How can a small helical protein grip a surface where aromatic rings and aliphatic side chains mingle with polar amides and exposed loop backbone? That is the problem posed by this site on a CHY-type domain-containing protein: a binder must cover nonpolar patches while replacing the hydrogen bonds that polar groups otherwise make with water.

Target sequence: MKRVYGKQIDRQTRCIHYSTEKDIIAIKFHCCKKFYPCYQCHQESEAHAISVWPSDQFGERAILCGVCGYEHTIRAYLETDRCLKCHSVFNEGCKFHYHLYFEKD

Starting minibinder, 85 residues: QSAIQKVIKKIKRVIKALKRFKRLLKEPPDTPELRNPKNLRKFKRMARKQIKLAKKEIKQLYKKLKKLAKKNGVSYKELVKKVLN

Predicted structure:
Amino acid sequence: MKRVYGKQIDRQTRCIHYSTEKDIIAIKFHCCKKFYPCYQCHQESEAHAISVWPSDQFGERAILCGVCGYEHTIRAYLETDRCLKCHSVFNEGCKFHYHLYFEKD
Amino acid sequence: QSAIQKVIKKIKRVIKALKRFKRLLKEPPDTPELRNPKNLRKFKRMARKQIKLAKKEIKQLYKKLKKLAKKNGVSYKELVKKVLN
Repeated sequence: MKRVYGKQIDRQTRCIHYSTEKDIIAIKFHCCKKFYPCYQCHQESEAHAISVWPSDQFGERAILCGVCGYEHTIRAYLETDRCLKCHSVFNEGCKFHYHLYFEKD
Repeated sequence: QSAIQKVIKKIKRVIKALKRFKRLLKEPPDTPELRNPKNLRKFKRMARKQIKLAKKEIKQLYKKLKKLAKKNGVSYKELVKKVLN
């Protein structure tokens, strides 16, 4: 499984900010190409501004399943409620943060 | 040349981030998470920090662009125009 950055991250990529059973993804940030569990983890660890993935880059494998380590393309992640490999269900609340990571159309 | 284009692209990206976080600070999303006042204050604090980081990064990138313009014998003012277009 790819390295996930941040503090106090569990084996399934949960963090202090979002730690429900379904908080099992990490996001590769467009600005630095590092995986973090959430934008707050990124802000606590990085001294640069968050930038979003442009829509023409939604083929990038930027969403890591913390359960099985499968890497989803952004496009696939936006169209599923669960991991495409292990079928672990993602937190529905994640969709409210998409605009912090991905270009909105 | 390639270095100049990379810096211009990065300035544009950070300016876009700055505008996005200014909007989020003025008009926070109406979500179940942010209806909690503690979470809303934390979100606004995050947005203010991102605005500060973006402004600092933009200043550093323009300084880098000016140095690259001098090194390559090209007009800094013309490169700034490319960023703003």

All structures and binding changes here come from a computer model judging predicted interfaces; none is measured. Mutations always refer to the binder, and each trial is built on and compared with the incumbent, the best design so far.

## Trial 1: L24V and E33V

Binder Leu24 rests against target His99, while Glu33, in the binder's loop, hydrogen-bonds to target Tyr18 and His97. What do L24V and E33V do?

Result: The variant ranks far lower, and the starting design stays. No reliable pose emerges. Valine cannot make the glutamate's hydrogen bonds, a plausible cause, though shortening Leu24 may also matter.

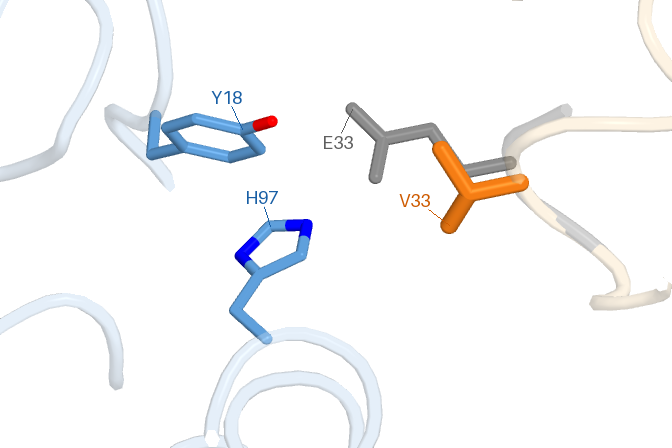
E33V is overlaid on the earlier pose, with the old side chain gray, the new one orange, and target Tyr18 and His97 blue. Throughout, dashed lines are the polar contacts of just the one model drawn; the text goes by what most predictions agree on, which may be fewer bonds.

## Trial 2: N39M and E57Q

In binder helix 2, Asn39 has no consistent partner, while Glu57 touches target His48 and hydrogen-bonds to the Ala49 backbone. How do N39M and E57Q fare?

Result: They are predicted to improve binding, and both are kept. Gln57 preserves the glutamate's interactions and Met39 finds no partner, so the contacts leave the gain unexplained.

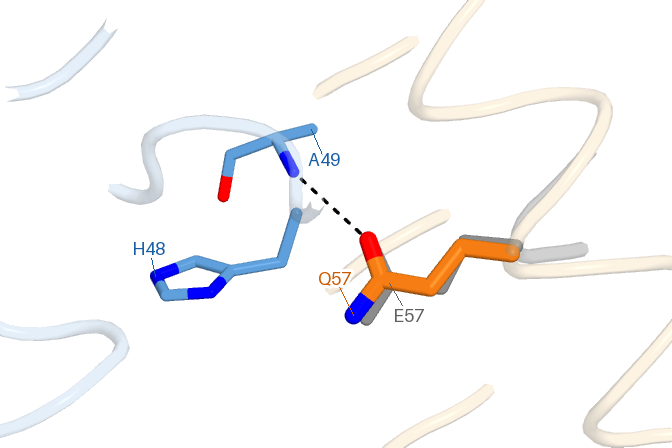
E57Q is shown beside target His48 and Ala49.

## Trial 3: F21W and E33Q

Phe21 in binder helix 1 lies against target Ile50, and binder Glu33 bonds to target His97. What follows from F21W and E33Q?

Result: The design ranks lower and is dropped. Trp21 meets target Ile50 and Leu100 and bonds to the Ile50 backbone; Gln33 keeps the His97 bond and touches target Phe96. Binder Ala17 replaces Arg13 against target Ser51, and Leu24 leaves target His99. These shifts, or the lost charge, may outweigh the additions.

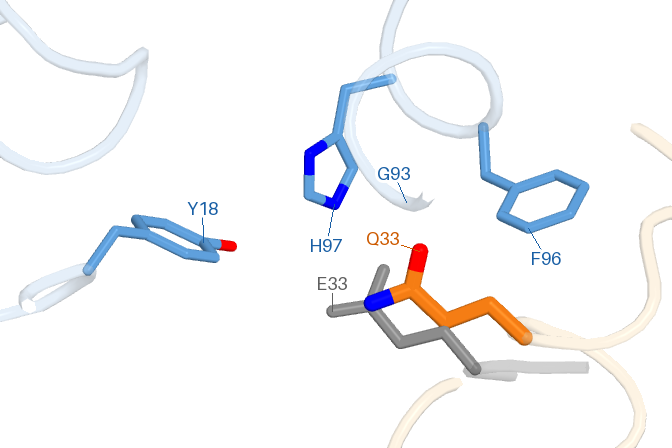
E33Q appears with target Tyr18, Phe96 and His97.

## Trial 4: E33S and K42Y

Binder Glu33 and Lys42, the latter in helix 2, hydrogen-bond to target His97 and Gln40, respectively. What happens with E33S and K42Y?

Result: Binding is much less likely, by the model, and the incumbent stands. The variant cannot be placed with confidence. Serine may be too short to reach His97, but its effect is inseparable from the tyrosine's.

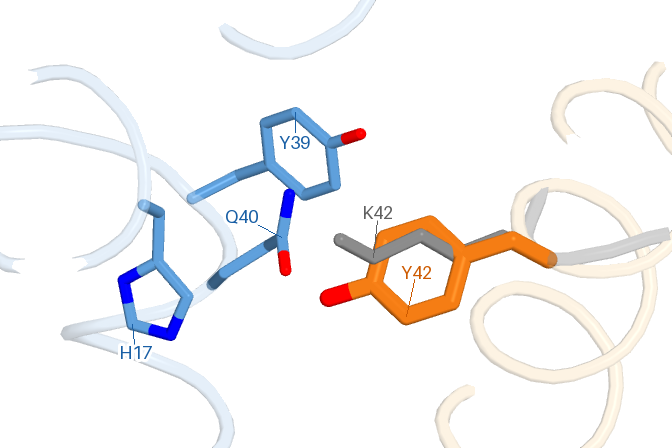
K42Y is overlaid on the earlier pose near target His17, Tyr39 and Gln40.

## Trial 5: K49Q and A54S

In binder helix 2, Lys49 leans on target Gln43 and bonds to its backbone, while Ala54 grazes target Ala49. How do K49Q and A54S compare?

Result: The pair is predicted to be deleterious and is discarded. Gln49 still touches and bonds to target Gln43, but binder Gln50 loses its own bond there. The neighbouring glutamines may compete for one partner.

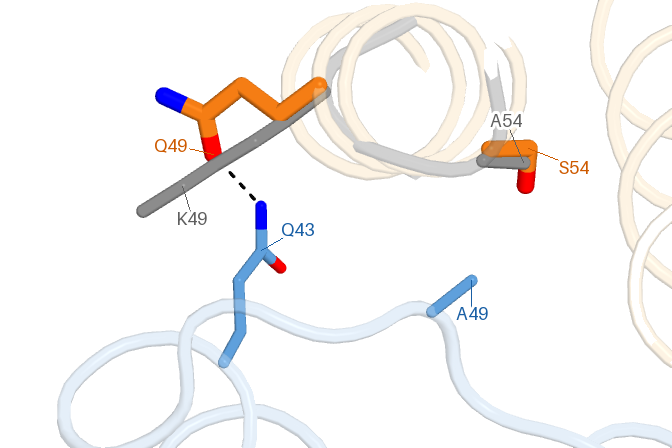
K49Q and A54S are drawn with target Gln43 and Ala49.

## Trial 6: F21Y and K38H

Binder Phe21 contacts target Ile50, whereas Lys38 in helix 2 makes no lasting contact. What comes of F21Y and K38H?

Result: The change is predicted to be neutral, so the incumbent remains. Tyr21 only brushes target Ile50 and Leu100, and His38 stays unengaged. A new salt bridge from binder Lys16 to target Glu103 may offset the looser packing.

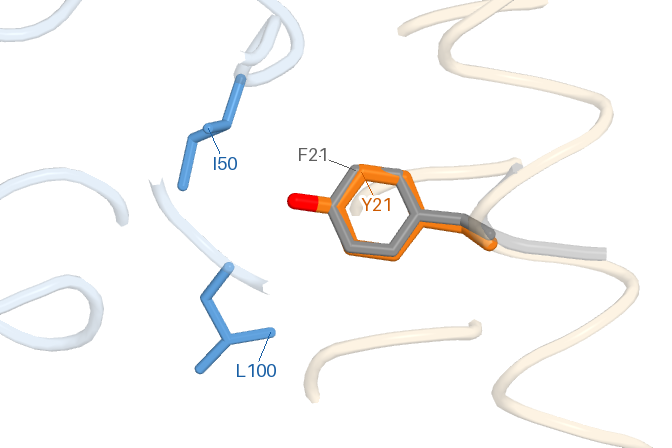
F21Y is shown near target Ile50 and Leu100.

## Trial 7: A17F and A54W

Binder Ala17 in helix 1 skims target Ala49 and Ile50, and Ala54 in helix 2 just reaches that same Ala49. What do A17F and A54W bring?

Result: They are predicted to impair binding and are not kept. Phe17 meets target Val52, while Trp54 covers target Ile50 and bonds to its backbone. Binder Arg20 loses Val52, and Arg13 trades target His30 and Ser51 for Pro54 and Glu103. The large rings seem to displace existing contacts as they add their own.

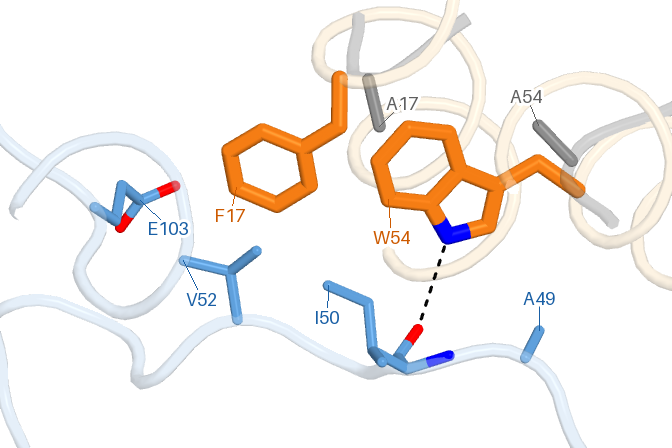
A17F and A54W appear with target Ala49, Ile50, Val52 and Glu103, the old binder overlaid on the new pose.

## Trial 8: T31I and M46F

Thr31 in the binder's loop sits against target Phe96, and Met46 in helix 2 against target Tyr39 and Gln43. Where do T31I and M46F leave the design?

Result: It ranks higher and becomes the incumbent. Ile31 retains Phe96. Phe46 keeps the methionine's partners, adds target Ile50 and bonds through its backbone to target Gln43, which loses its bond to binder Gln50. Fuller nonpolar packing is a likely reason, and either mutation could contribute.

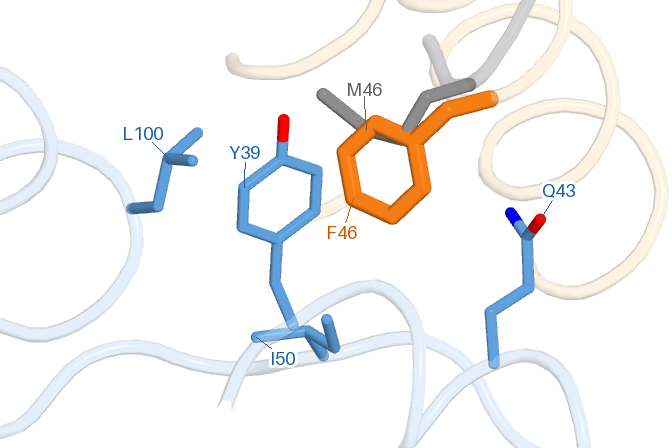
M46F is drawn among target Tyr39, Gln43, Ile50 and Leu100.

## Trial 9: K42Q and Q50V

Binder Lys42 bonds to target Gln40, while Gln50, also in helix 2, touches target Ile50 and bonds to its backbone. What is the effect of K42Q and Q50V?

Result: Predicted binding is severely impaired, and neither is retained. Gln42 keeps the Gln40 bond, but Val50 makes only glancing contact. Valine's inability to bond to the target backbone is the likelier cause, despite new contacts along binder helix 1.

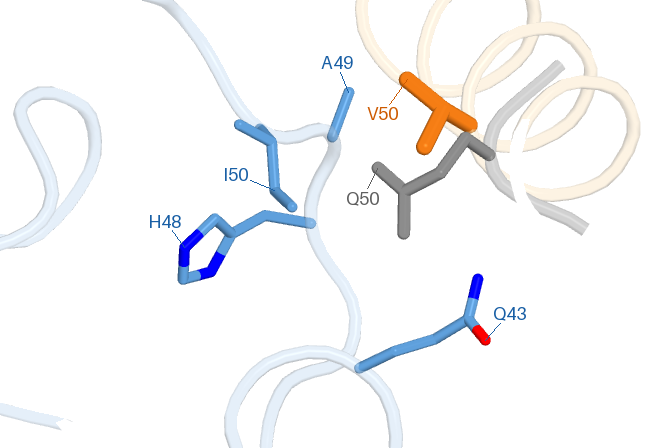
Q50V is shown with target Gln43, His48, Ala49 and Ile50.

## Trial 10: R13Q and K49H

Arg13 in binder helix 1 touches target His30 and Ser51, close to the like charge of target Lys33; binder Lys49 rests on target Gln43. How do R13Q and K49H perform?

Result: The variant ranks about level, and the incumbent stays. Both new residues preserve the packing, and Gln13 adds a bond to Ser51. Target Gln43 regains its bond to binder Gln50 but loses the one to Phe46, suggesting a roughly even exchange.

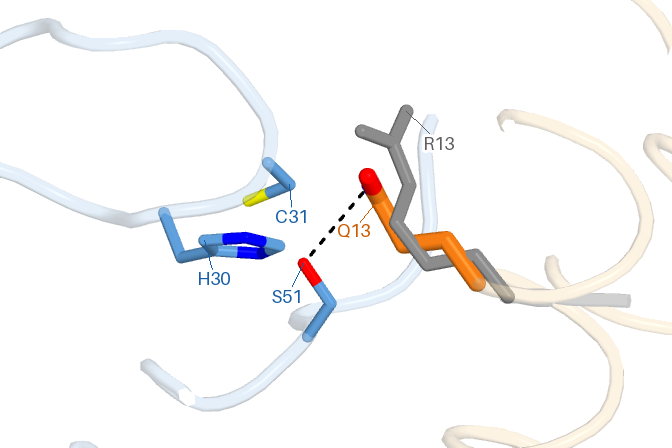
R13Q appears beside target His30, Cys31 and Ser51.

## Trial 11: R20N and F21L

Along binder helix 1, Arg20 lies on target Val52 and Phe21 on target Ile50. What changes with R20N and F21L?

Result: By the model, this design is less likely to bind, and it is set aside. Leu21 still meets Ile50, but Asn20 scarcely reaches target Val52 or His99. The smaller side chains probably cover this nonpolar patch less fully.

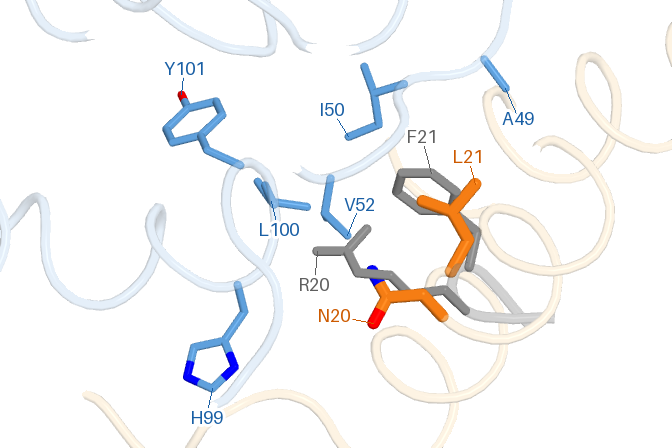
R20N and F21L are drawn with target Ile50, Val52, His99 and Leu100.

## Trial 12: A17L and Q57A

Binder Ala17 lightly touches target Ala49 and Ile50, while binder Gln57 contacts target His48 and bonds to the Ala49 backbone. What do A17L and Q57A do?

Result: They are predicted to be strongly deleterious and are dropped. Ala57 has no stable contact. Leu17 reaches target Ser51, while binder Arg13 and Arg20 lose their packing. Both the missing backbone bond and a disturbed helix 1 could be responsible.

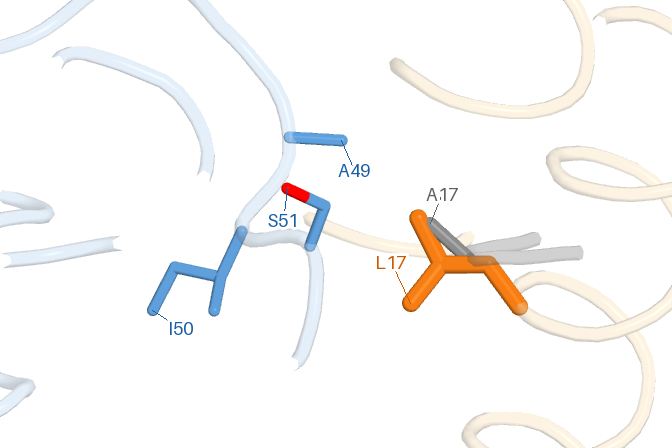
A17L is shown near target Ala49, Ile50 and Ser51.

## Trial 13: K38H and F43Y

In binder helix 2, Lys38 lacks a regular partner and Phe43 grazes target Tyr39 and Leu100. How do K38H and F43Y fare?

Result: The pair is predicted to be beneficial, and both join the incumbent. Tyr43 hydrogen-bonds to target His99 and settles against Leu100, while His38 remains unengaged. The added hydroxyl plausibly anchors the ring, although F43Y is not tested alone.

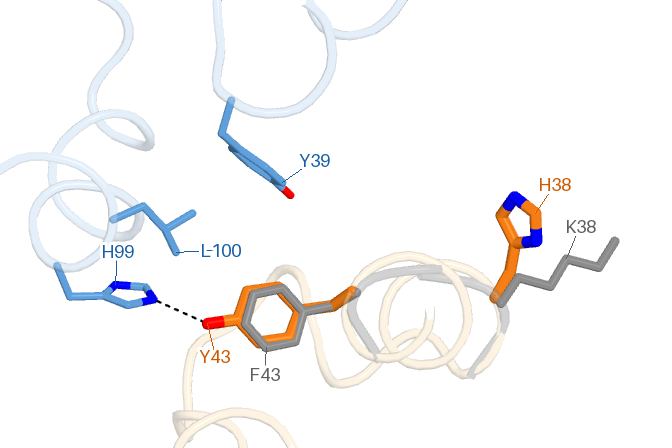
F43Y and K38H appear with target Tyr39, His99 and Leu100.

## Trial 14: E33D and Q57L

Binder Glu33 rests on target Tyr18 and bonds to it and His97; binder Gln57 engages target His48 and the Ala49 backbone. What follows from E33D and Q57L?

Result: The variant ranks much lower and is discarded. Asp33 keeps both bonds but loses the Tyr18 packing, and Leu57 makes no sustained contact. Leucine's lack of a hydrogen-bonding side chain and aspartate's shorter reach may each count.

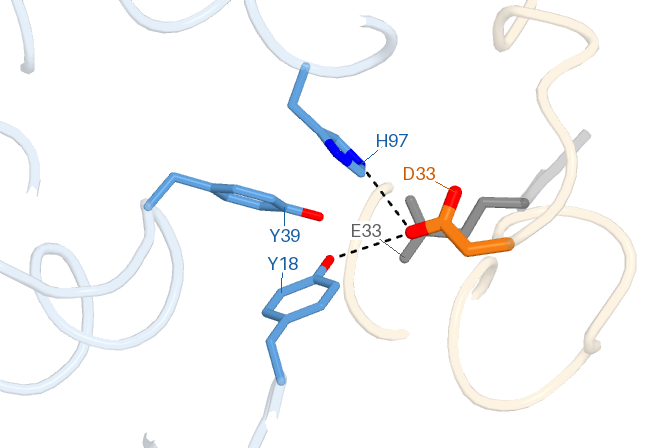
E33D is drawn with target Tyr18, Tyr39 and His97.

## Trial 15: R13N and Q50H

Binder Arg13 meets target His30, and binder Gln50 lies against target Ile50, bonding to its backbone. What happens with R13N and Q50H?

Result: The model finds binding far less likely, so the incumbent holds. Asn13 hardly reaches His30. His50 presses against target Gln43, Ala49 and Ile50 without the backbone bond, suggesting that packing alone does not replace it.

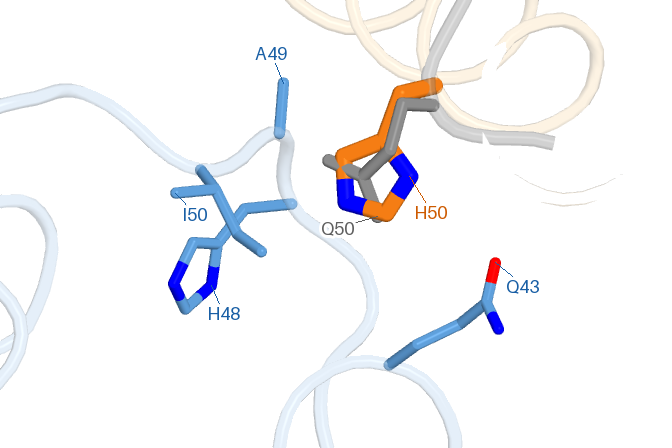
Q50H is shown among target Gln43, His48, Ala49 and Ile50.

## Trial 16: K42Y and F46T

Binder Lys42 now only brushes target Gln40, while binder Phe46 spans target Tyr39, Gln43 and Ile50. How do K42Y and F46T compare?

Result: They are predicted to impair binding greatly, and neither is kept. The pose is too uncertain to assign contacts. Threonine may leave the ring's space unfilled, and Tyr42, also present in trial 4's poorly placed variant, may fit badly.

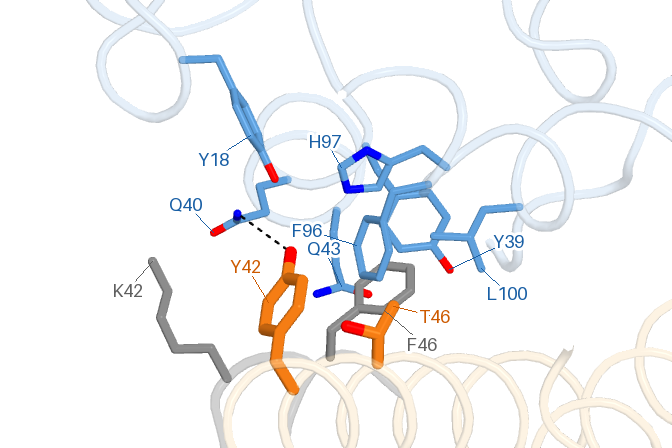
F46T and K42Y are overlaid on the earlier pose near target Tyr39, Gln40, Gln43 and Leu100.

## Trial 17: E33D and F46D

Binder Glu33 bonds to target Tyr18 and His97, and binder Phe46 covers target Tyr39, Gln43 and Ile50. What comes of E33D and F46D?

Result: This design ranks far below the incumbent and is dropped. Asp33 retains only the His97 bond. Asp46 bonds to target Gln40 and Gln43 but gives up Tyr39 and Ile50. A carboxylate, costly to strip of water, probably suits that partly nonpolar surface poorly.

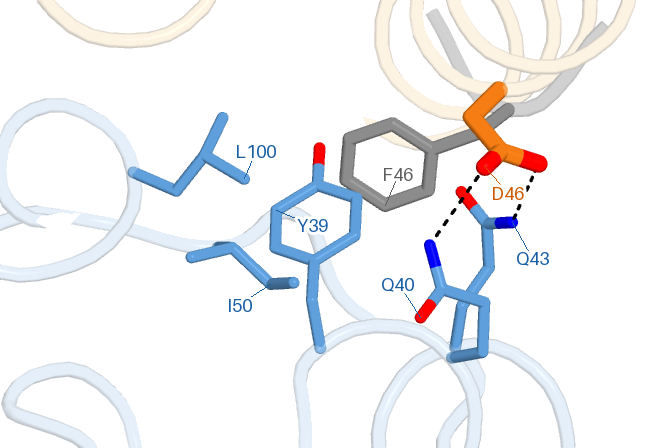
F46D appears with target Tyr39, Gln40, Gln43 and Ile50.

## Trial 18: A17L and Q57R

Binder Ala17 skims target Ala49 and Ile50, and binder Gln57 holds target His48 and the Ala49 backbone. What is the effect of A17L and Q57R?

Result: The prediction is strongly deleterious, leaving the incumbent unchanged. Arg57 finds no lasting partner, Leu17 makes only faint contact, and binder Phe21 loses target Ile50. Arginine may be too long for the backbone bond, and leucine may crowd helix 1.

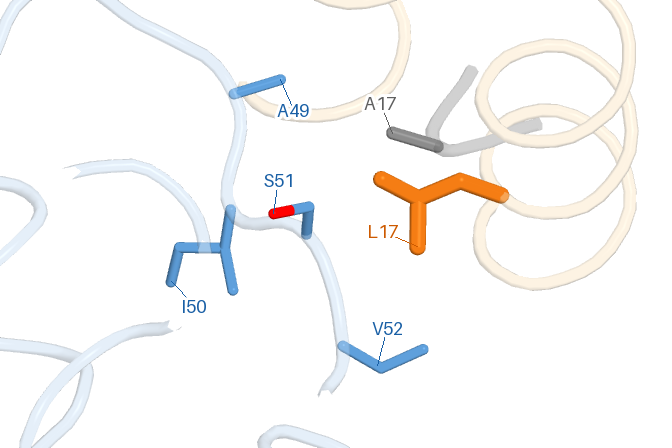
A17L is drawn beside target Ala49, Ile50, Ser51 and Val52.

## Which design ranks highest?

The trial 13 design is the overall best, carrying T31I, K38H, N39M, F43Y, M46F and E57Q. It ranks far higher than the start, with a confidently predicted interface.

Final sequence: QSAIQKVIKKIKRVIKALKRFKRLLKEPPDIPELRNPHMLRKYKRFARKQIKLAKKQIKQLYKKLKKLAKKNGVSYKELVKKVLN

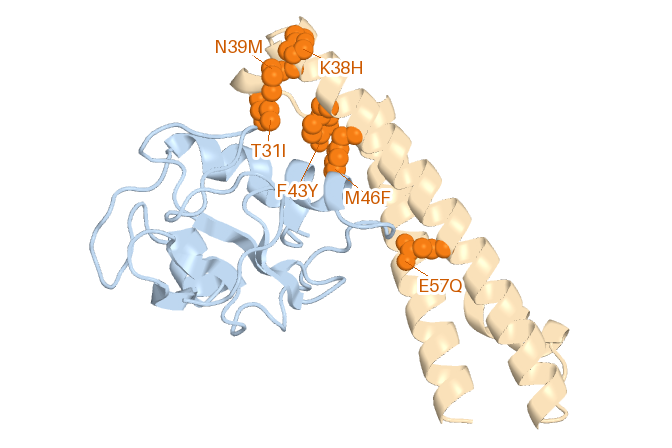
The whole final complex shows the target in pale blue and the binder in pale orange, with side chains that differ from the start as orange spheres.

## What does this target want from a binder?

Because mutations come in pairs, preferences at single positions are inferences. Along binder helix 2, the predictions favor glutamines at 50 and 57, whose amides reach the backbone of target Ile50 and Ala49, with Leu53 packing between them. They also favor aromatic rings: binder Phe46 across target Tyr39, Gln43 and Ile50, and binder Tyr43 against target Leu100, bonded to His99.

In the binder's loop, they favor nonpolar Ile31 and Pro32 on target Phe96, and a full-length glutamate at 33 for target Tyr18 and His97. In helix 1, Arg20, an aromatic ring the size of Phe21, and Leu24 cover target Val52, Ile50 and His99.

The predictions argue against bulk at binder position 17, small polar residues at 46, tyrosine at 42, replacing Glu33, and any side chain at 50 or 57 that gives up the backbone hydrogen bond, even when new contacts appear elsewhere.